Nanobody variants against a Bacillaceae glutaredoxin domain-containing protein

The target is a glutaredoxin domain-containing protein from Bacillaceae, or possibly one domain of it. The site combines its N-terminus, neighboring strands and loops, and a leucine-rich stretch near its C-terminus. All structures and binding outcomes here are predictions from modeled complexes, not measurements.

Target sequence: MSTSIIVYTQQSCSHCHRQMEWMNKKHIPFEERDISNEDCRNEFLDLEGKGTPLTLLKSKNTNEIITGFNEKMLAKRLLLD

Starting nanobody: EVQLVESGGGQVETGGSLRLSCQASGSTDNIFRMAWFRQRPGKEREFVATIFVANGSTTYGSSVKGRFTISRDNAKSTVYLQMNSLKPEDTAVYYCYAFIILGESWGQGTQVTVSS

This is the structural model for those sequences.
């Protein structure tokens, strides 16, 4: 089982900051990738990213993408209470 | 597609311990999170414990925190629920659940009965 949770961000993106704060408060592990970095931007574009935040659930051969701070979808996928 | 098989359920006296197992098979590389739920008699299914594959981070329901421990064997696609200090109110069908990239899967459940 080798999966990861990645959030593509921009520094000026208020929804990115809100999403990361929400994920930290809920103890959801993730890796931030700021698209000001060229390699991270190329990854984002290869995923056909349309805006930030973009959340990637990644395995070896399978990806699931959640665009924007869609709290309902993120909670459904990432939280259980 | 992922299949989940629970085992380890049974009957135990109050104060006893049991260890549940959940073995995943199929496209297990797509699992990013595993969880245990339970359904007590006459109650709705409720969250028990969860573990994230990425870093092993765990979260517990308030009624089991400190008594139950979820863990996993990275090499075998198996998660465990160690249940200590069992109480009659822990009597339930326990279900394994997998969060899969683009999907989800439930096990069939295993009965745990805690006698007075």
């Amino acid at each position: 089982m080798s999966t990861s949770i990645i959030v593509y961000t921009q520094q000026s993106c208020s929804h990115c900051h809100r999403q990361m704060e929400w994920m930290n408060k809920k103890h959801i592990p993730f890796e931030e990738r700021d698209i000001s970095n060229e390699d991270c931007r190329n990854e984002f574009l290869d995923l056909e990213g349309k805006g930030t935040p973009l959340t990637l659930l990644k395995s070896k051969n399978t990806n699931e993408i959640i665009t924007g701070f869609n709290e309902k979808m993120l909670a459904k996928r990432l939280l259980l209470d | 597609e992922v299949q989940l098989v629970e085992s380890g359920g049974g009957q135990v006296e109050t104060g006893g311990s049991l260890r549940l197992s959940c073995q995943a098979s199929g496209s297990t590389d797509n699992i990013f999170r595993m969880a245990w739920f339970r359904q007590r008699p006459g109650k709705e299914r409720e969250f028990v414990a969860t573990i994230f594959v990425a870093n092993g981070s765990t979260t517990y329901g308030s009624s089991v925190k400190g008594r139950f421990t979820i863990s996993r064997d990275n090499a075998k696609s198996t998660v465990y629920l160690q249940m200590n200090s069992l109480k009659p109110e822990d009597t339930a069908v326990y279900y394994c659940y997998a969060f899969i990239i683009l999907g989800e899967s439930w096990g069939q459940g295993t009965q745990v009965t805690v006698s007075s």

Numbering is sequential along each chain, not by an antibody scheme, and every change is in the binder. Initially, CDR1 spans target T3, L57 and L78, CDR2 covers target I5, I28 and P29, and CDR3 lies along target L57 to E64. The starting nanobody is the first running best.

The first candidate, L102W with G103S in CDR3, is predicted to weaken binding greatly. Binder L102 rests against target T62 and E64, with a backbone hydrogen bond to the latter, while binder G103 grazes target R77. The variant cannot be placed reliably, so crowding by the larger side chains is only a possibility.

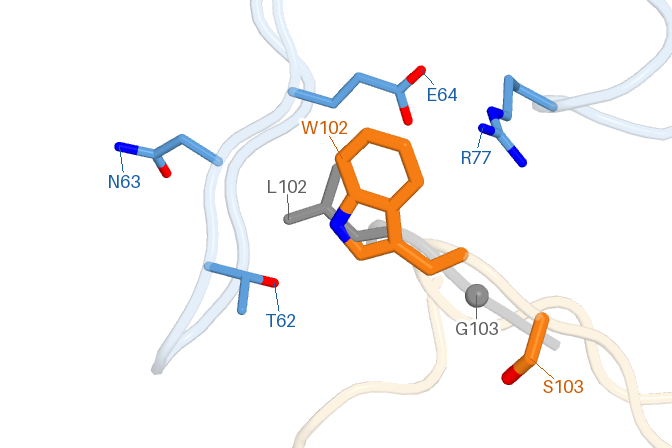
L102W and G103S near target T62, E64 and R77, with old side chains gray, new ones orange and target residues blue. Throughout, dashed lines are the polar contacts of just the one model drawn; the text counts only contacts that most of the models share.

N30S, V53A and F99L, one in each CDR, come out behind in the prediction. Binder N30 hydrogen-bonds to target S59 and T62, while binder V53 and F99 contact target M1 and L80, respectively. Smaller side chains may not reach these partners, but the new arrangement is uncertain.

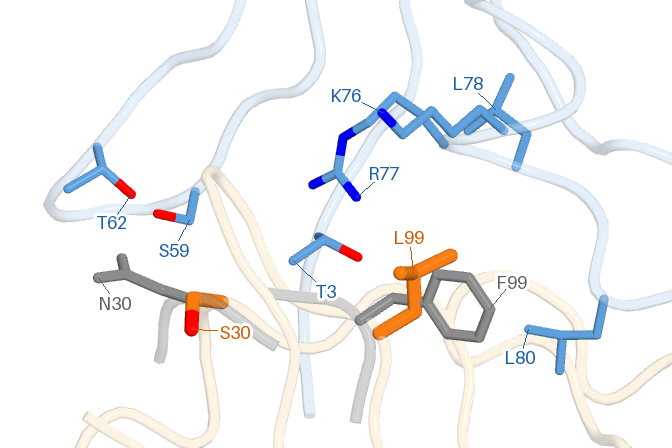
F99L and N30S with target S59, T62, L78 and L80.

The calculation strongly disfavors F32Y and A35L in CDR1 combined with G103S. Binder F32 lies against target T3, L57 and R77, where an added hydroxyl might lack a partner. Binder A35 has no steady target contact, so leucine could act through the nanobody's fold. No dependable complex emerges to test either idea.

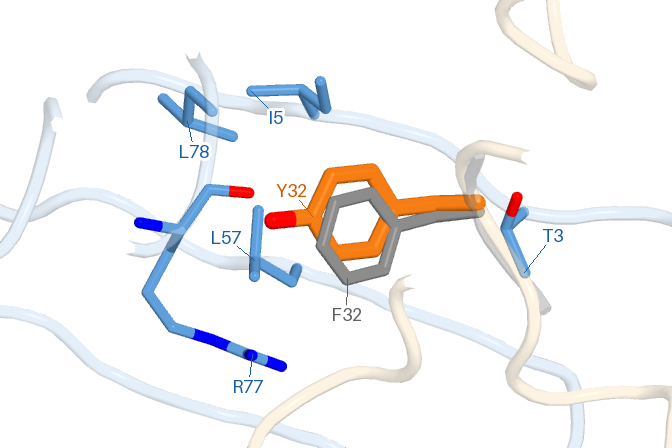
F32Y overlaid on the earlier pose, near target T3, L57 and R77.

For S57R in CDR2 with F99L, the predicted effect is strongly negative. Binder S57 only brushes target H27, and binder F99 offers an aromatic ring to target L80. With the variant's position unresolved, the contacts do not explain the loss.

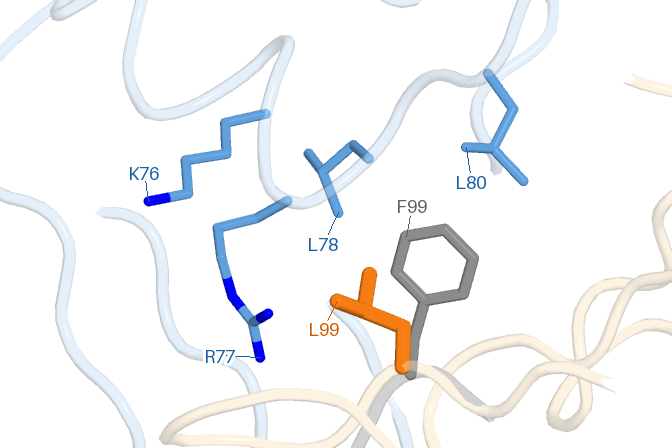
F99L overlaid on the earlier pose, near target R77, L78 and L80.

I31V and F32L in CDR1, with N55G in CDR2, are predicted to impair binding severely. All three trim side chains that touch the target, at its M1, L57 and P29 respectively. Lost surface contact is a plausible cause, although no reliable geometry confirms it.

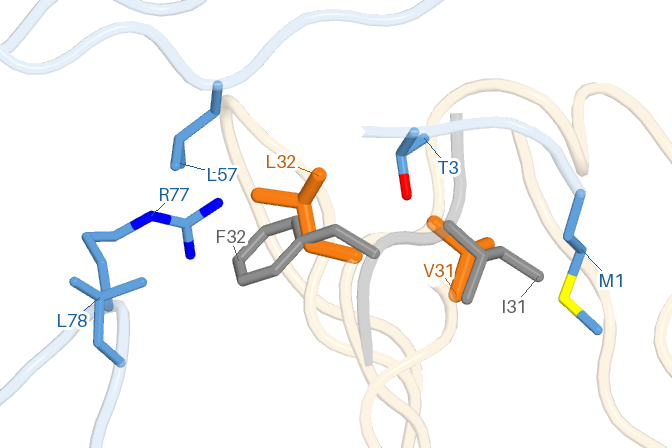
F32L and I31V in the earlier pose, beside target M1, T3 and L57.

I31T with the CDR2 change T50E falls far behind in the prediction. Binder I31 contacts target M1, and binder T50 skims target L80. The new contacts are uncertain, but a hydroxyl and a negative charge may suit these nonpolar neighbors poorly.

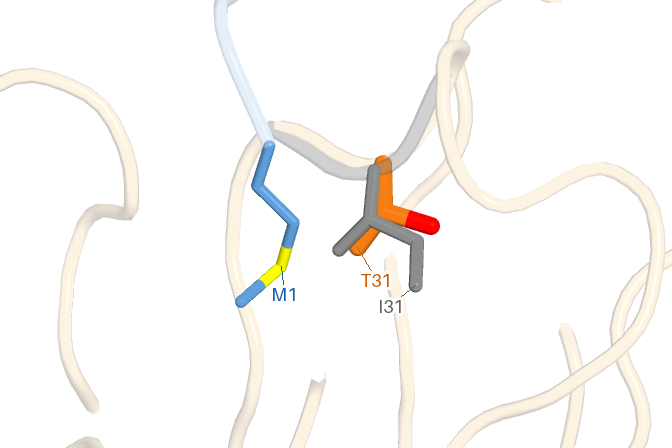
I31T in the earlier pose, beside target M1.

N30L and R33Q in CDR1 are strongly disfavored by the calculation, which yields no trustworthy placement. Leucine cannot reproduce the side-chain hydrogen bonds of binder N30. Glutamine is shorter than binder R33, which hydrogen-bonds to the target L78 backbone and lies along target L79 and L80.

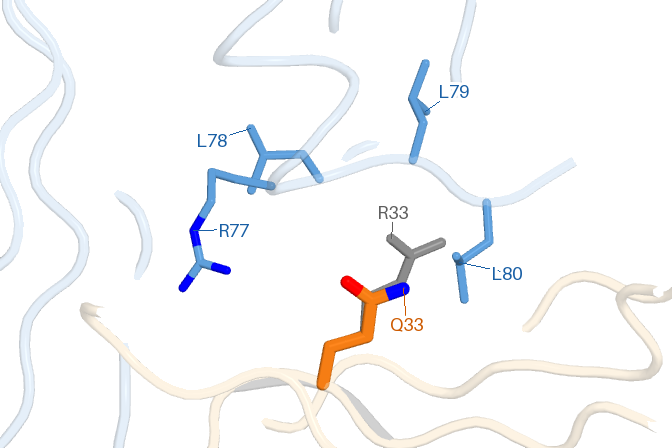
R33Q superimposed on the earlier pose, with target L78, L79 and L80.

T28I and R33L in CDR1, together with S57R, are predicted to weaken binding. Binder T28 and S57 make only marginal contacts, with target M1 and H27. Losing the hydrogen bond from binder R33 is thus a reasonable suspect, though the complex is poorly defined.

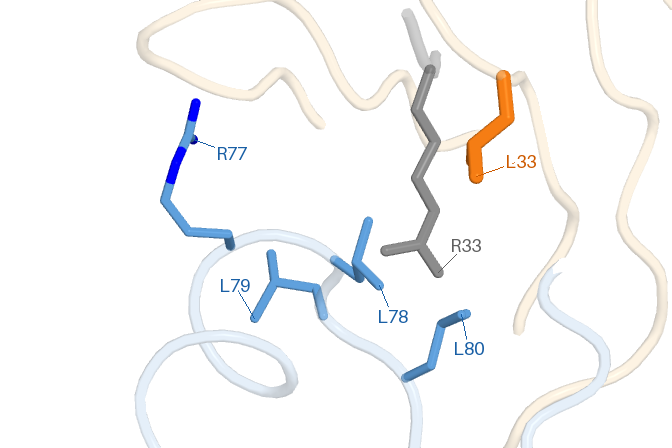
R33L with target R77, L78, L79 and L80.

Combining R33I with F52K and N55L in CDR2 has a large negative predicted effect. Besides removing the arginine, it puts a charge where binder F52 meets nonpolar target I5, I28 and P29. Either could be costly, but the model settles on no clear orientation.

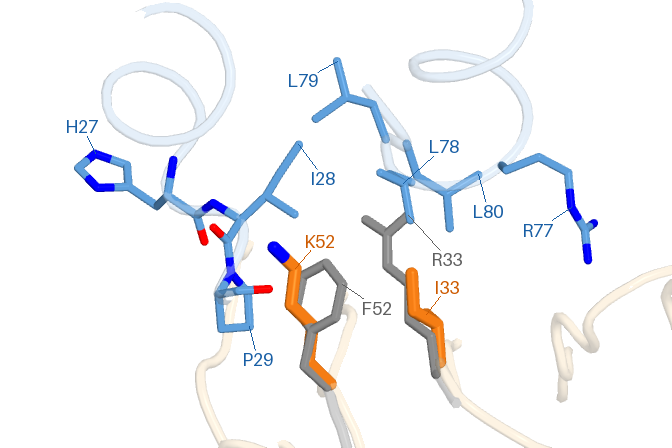
F52K and R33I overlaid on the earlier pose, near target I28, P29 and L78.

N30Y with T50V is predicted to impair binding greatly. Tyrosine may be too bulky for the polar spot between target S59 and T62, while valine removes a hydroxyl near target L80. Where either new side chain settles is unclear.

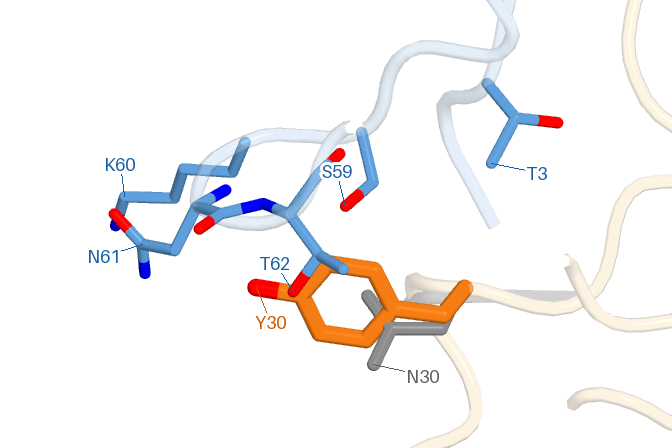
N30Y in the earlier pose, beside target S59, K60, N61 and T62.

F32L with F52W is predicted to strengthen binding greatly, and this candidate becomes the running best. Binder L32 keeps target T3 and L57 but gives up target R77. Binder W52 meets the same target I5, I28 and P29 as before, and its larger ring may cover this hydrophobic patch more fully. Binder A54 and T59 gain contacts with target P29 and H27, respectively, while binder V53 leaves target M1 and binder F99 leaves target L80. F32L also appeared in a disfavored candidate, and neither change is tested alone, so the credit belongs to the pair.

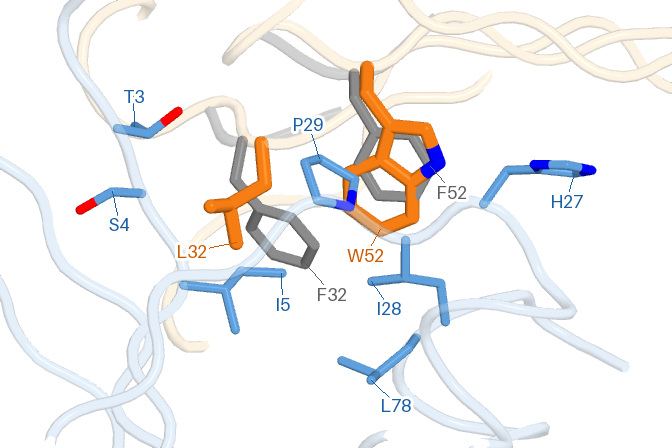
F52W and F32L with target T3, I5, I28 and P29.

On this background, V53A, S57R and G103S come out far behind in the prediction. Binder R57 gains a hydrogen bond to target H27, and binder A53 touches target M1. However, the backbone hydrogen bond that binder G103 now makes to target R77 disappears, and binder F99 and L102 lose target L78 and T62, respectively. Glycine may permit a CDR3 shape that serine disturbs.

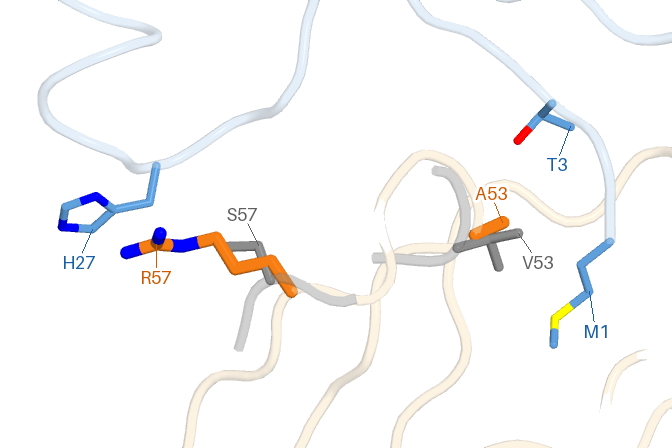
S57R and V53A with target M1, T3 and H27.

S57R with F99L and E104D in CDR3 is predicted to improve binding, and all three join the running best. Binder R57 again lies against target H27 and hydrogen-bonds to it, while binder T59 loses that contact. Binder L99 keeps target L78 but drops the ring's contacts with target L57 and R77, and binder D104 has no steady partner. Binder R33 and F47 gain contact with target L80. Since S57R with F99L was strongly disfavored in the starting nanobody, the benefit seems to depend on the new background, on E104D, or on both.

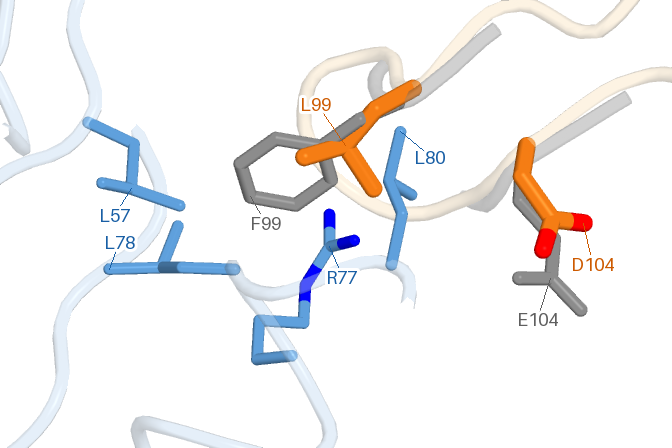
F99L and E104D with target L57, R77, L78 and L80.

The predicted effect of Y97F and I101T in CDR3 is negative. Either ring at binder position 97 touches target L80. Binder I101 spreads across target L57, K58, S59, T62, N63 and E64, whereas threonine retains only target L57 and S59. Its new hydrogen bond to target S59 apparently does not compensate, and binder R33 and F47 also lose target L80.

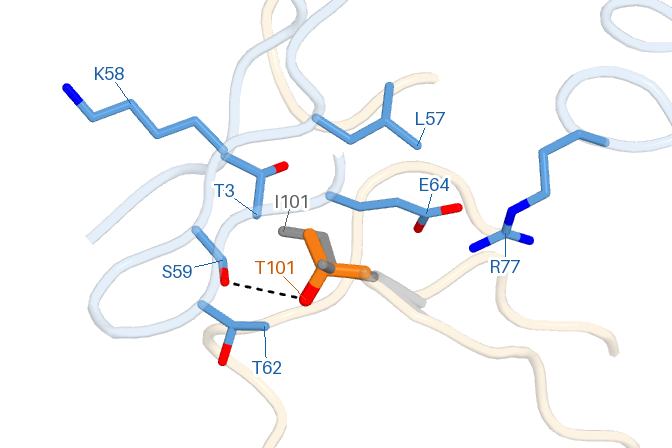
I101T with target L57, K58, S59, T62 and E64.

The reversions W52F and R57S are predicted to weaken binding greatly. Phenylalanine still reaches target I5, I28 and P29 with its smaller ring, but serine loses the hydrogen bond to target H27. This supports keeping the two larger CDR2 residues without separating their contributions.

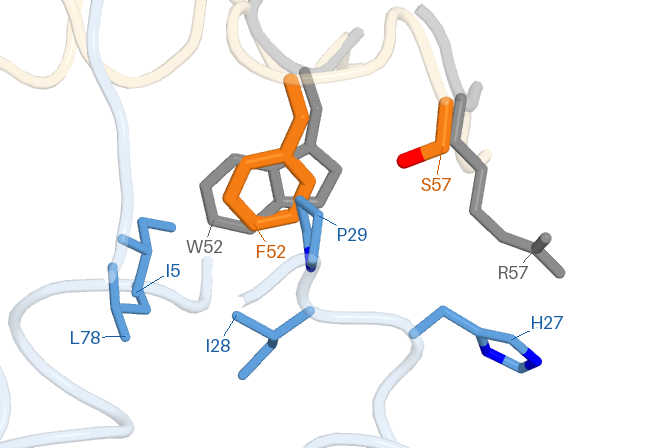
W52F and R57S with target I5, H27, I28 and P29.

D29L, A54Y and Y97I, one in each CDR, are strongly disfavored by the calculation. Binder D29 sits at the interface's edge, binder A54 against target P29, and binder Y97 against target L80. Tyrosine might overfill the alanine's space, but the variant's placement is too uncertain to tell.

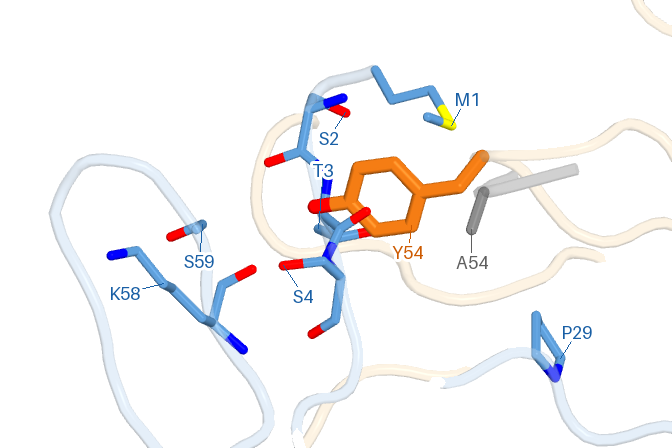
A54Y superimposed on the earlier pose, near target T3, S4 and P29.

I31V with R33Q comes out far behind in the prediction, without a well-defined complex. Binder I31 hydrogen-bonds to target T3 through its backbone, which valine could in principle preserve. Glutamine may fall short of the target L78 backbone, consistent with the other replacements of binder R33.

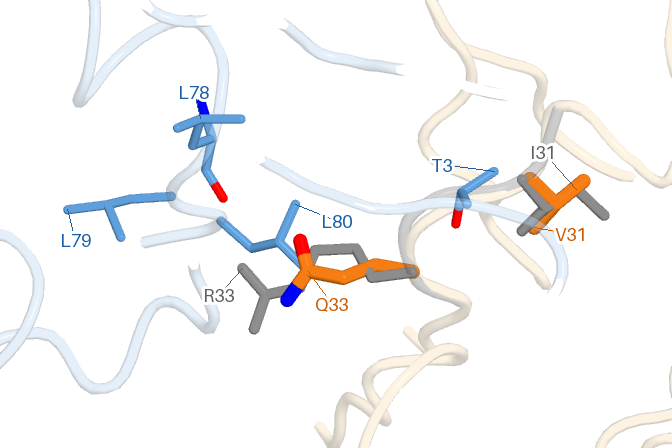
R33Q and I31V in the earlier pose, with target T3, L78 and L80.

I100A and L102V in CDR3 are predicted to impair binding severely. Binder A100 preserves the backbone hydrogen bond to target R77. Binder V102, however, loses target E64, including the hydrogen bond, and only grazes target T62. The shorter, beta-branched valine may fit this edge poorly, though its effect is not isolated.

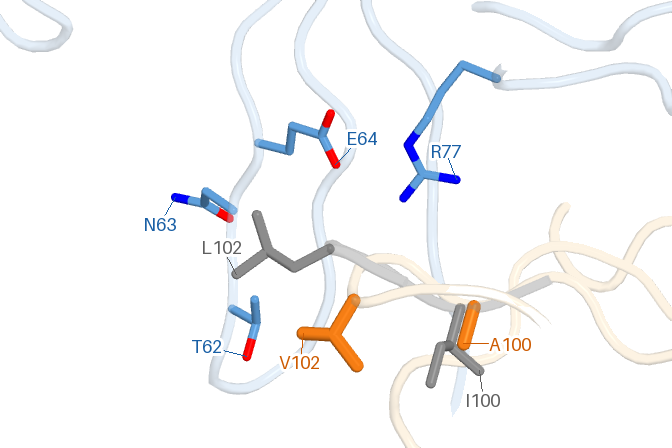
L102V and I100A with target T62, N63, E64 and R77.

The best design overall carries F32L, F52W, S57R, F99L and E104D, and is predicted to bind much more strongly than the starting nanobody.

Final sequence: EVQLVESGGGQVETGGSLRLSCQASGSTDNILRMAWFRQRPGKEREFVATIWVANGRTTYGSSVKGRFTISRDNAKSTVYLQMNSLKPEDTAVYYCYALIILGDSWGQGTQVTVSS

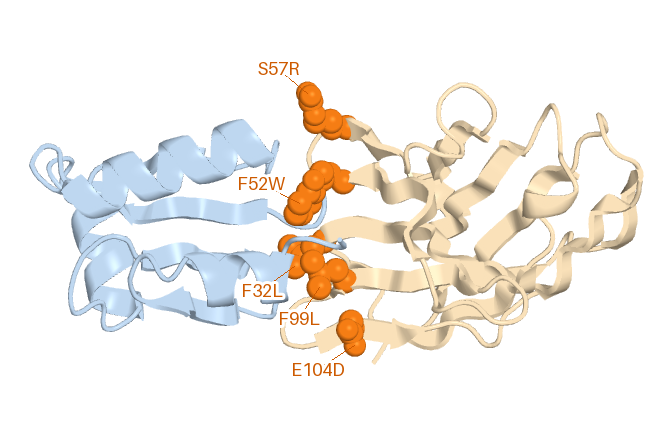
The whole final complex, with the target pale blue, the binder pale orange and side chains that differ from the start as orange spheres.

Against this target, the predictions favor hydrophobic coverage bordered by hydrogen bonds, although each preference is inferred from combined changes. In CDR2, they favor tryptophan at 52 over target I5, I28 and P29, a small residue at 54, and, in the final combination, arginine at 57 beside target H27. In CDR1, they favor N30 for hydrogen bonding to target S59, leucine at 32 when paired with binder W52, and the long R33 reaching the target L78 backbone. Binder F37, F47 and Y97 supply aromatic surfaces around target L80. In CDR3, they favor L99 against target L78 in the final combination, the aliphatic I101 and L102 along target L57 to E64, and G103 for its backbone bond to target R77. They disfavor combinations that replace binder N30, R33 or G103, put a charge at binder position 50 or 52, shorten binder I31 or I101, or make binder L102 smaller or much bulkier.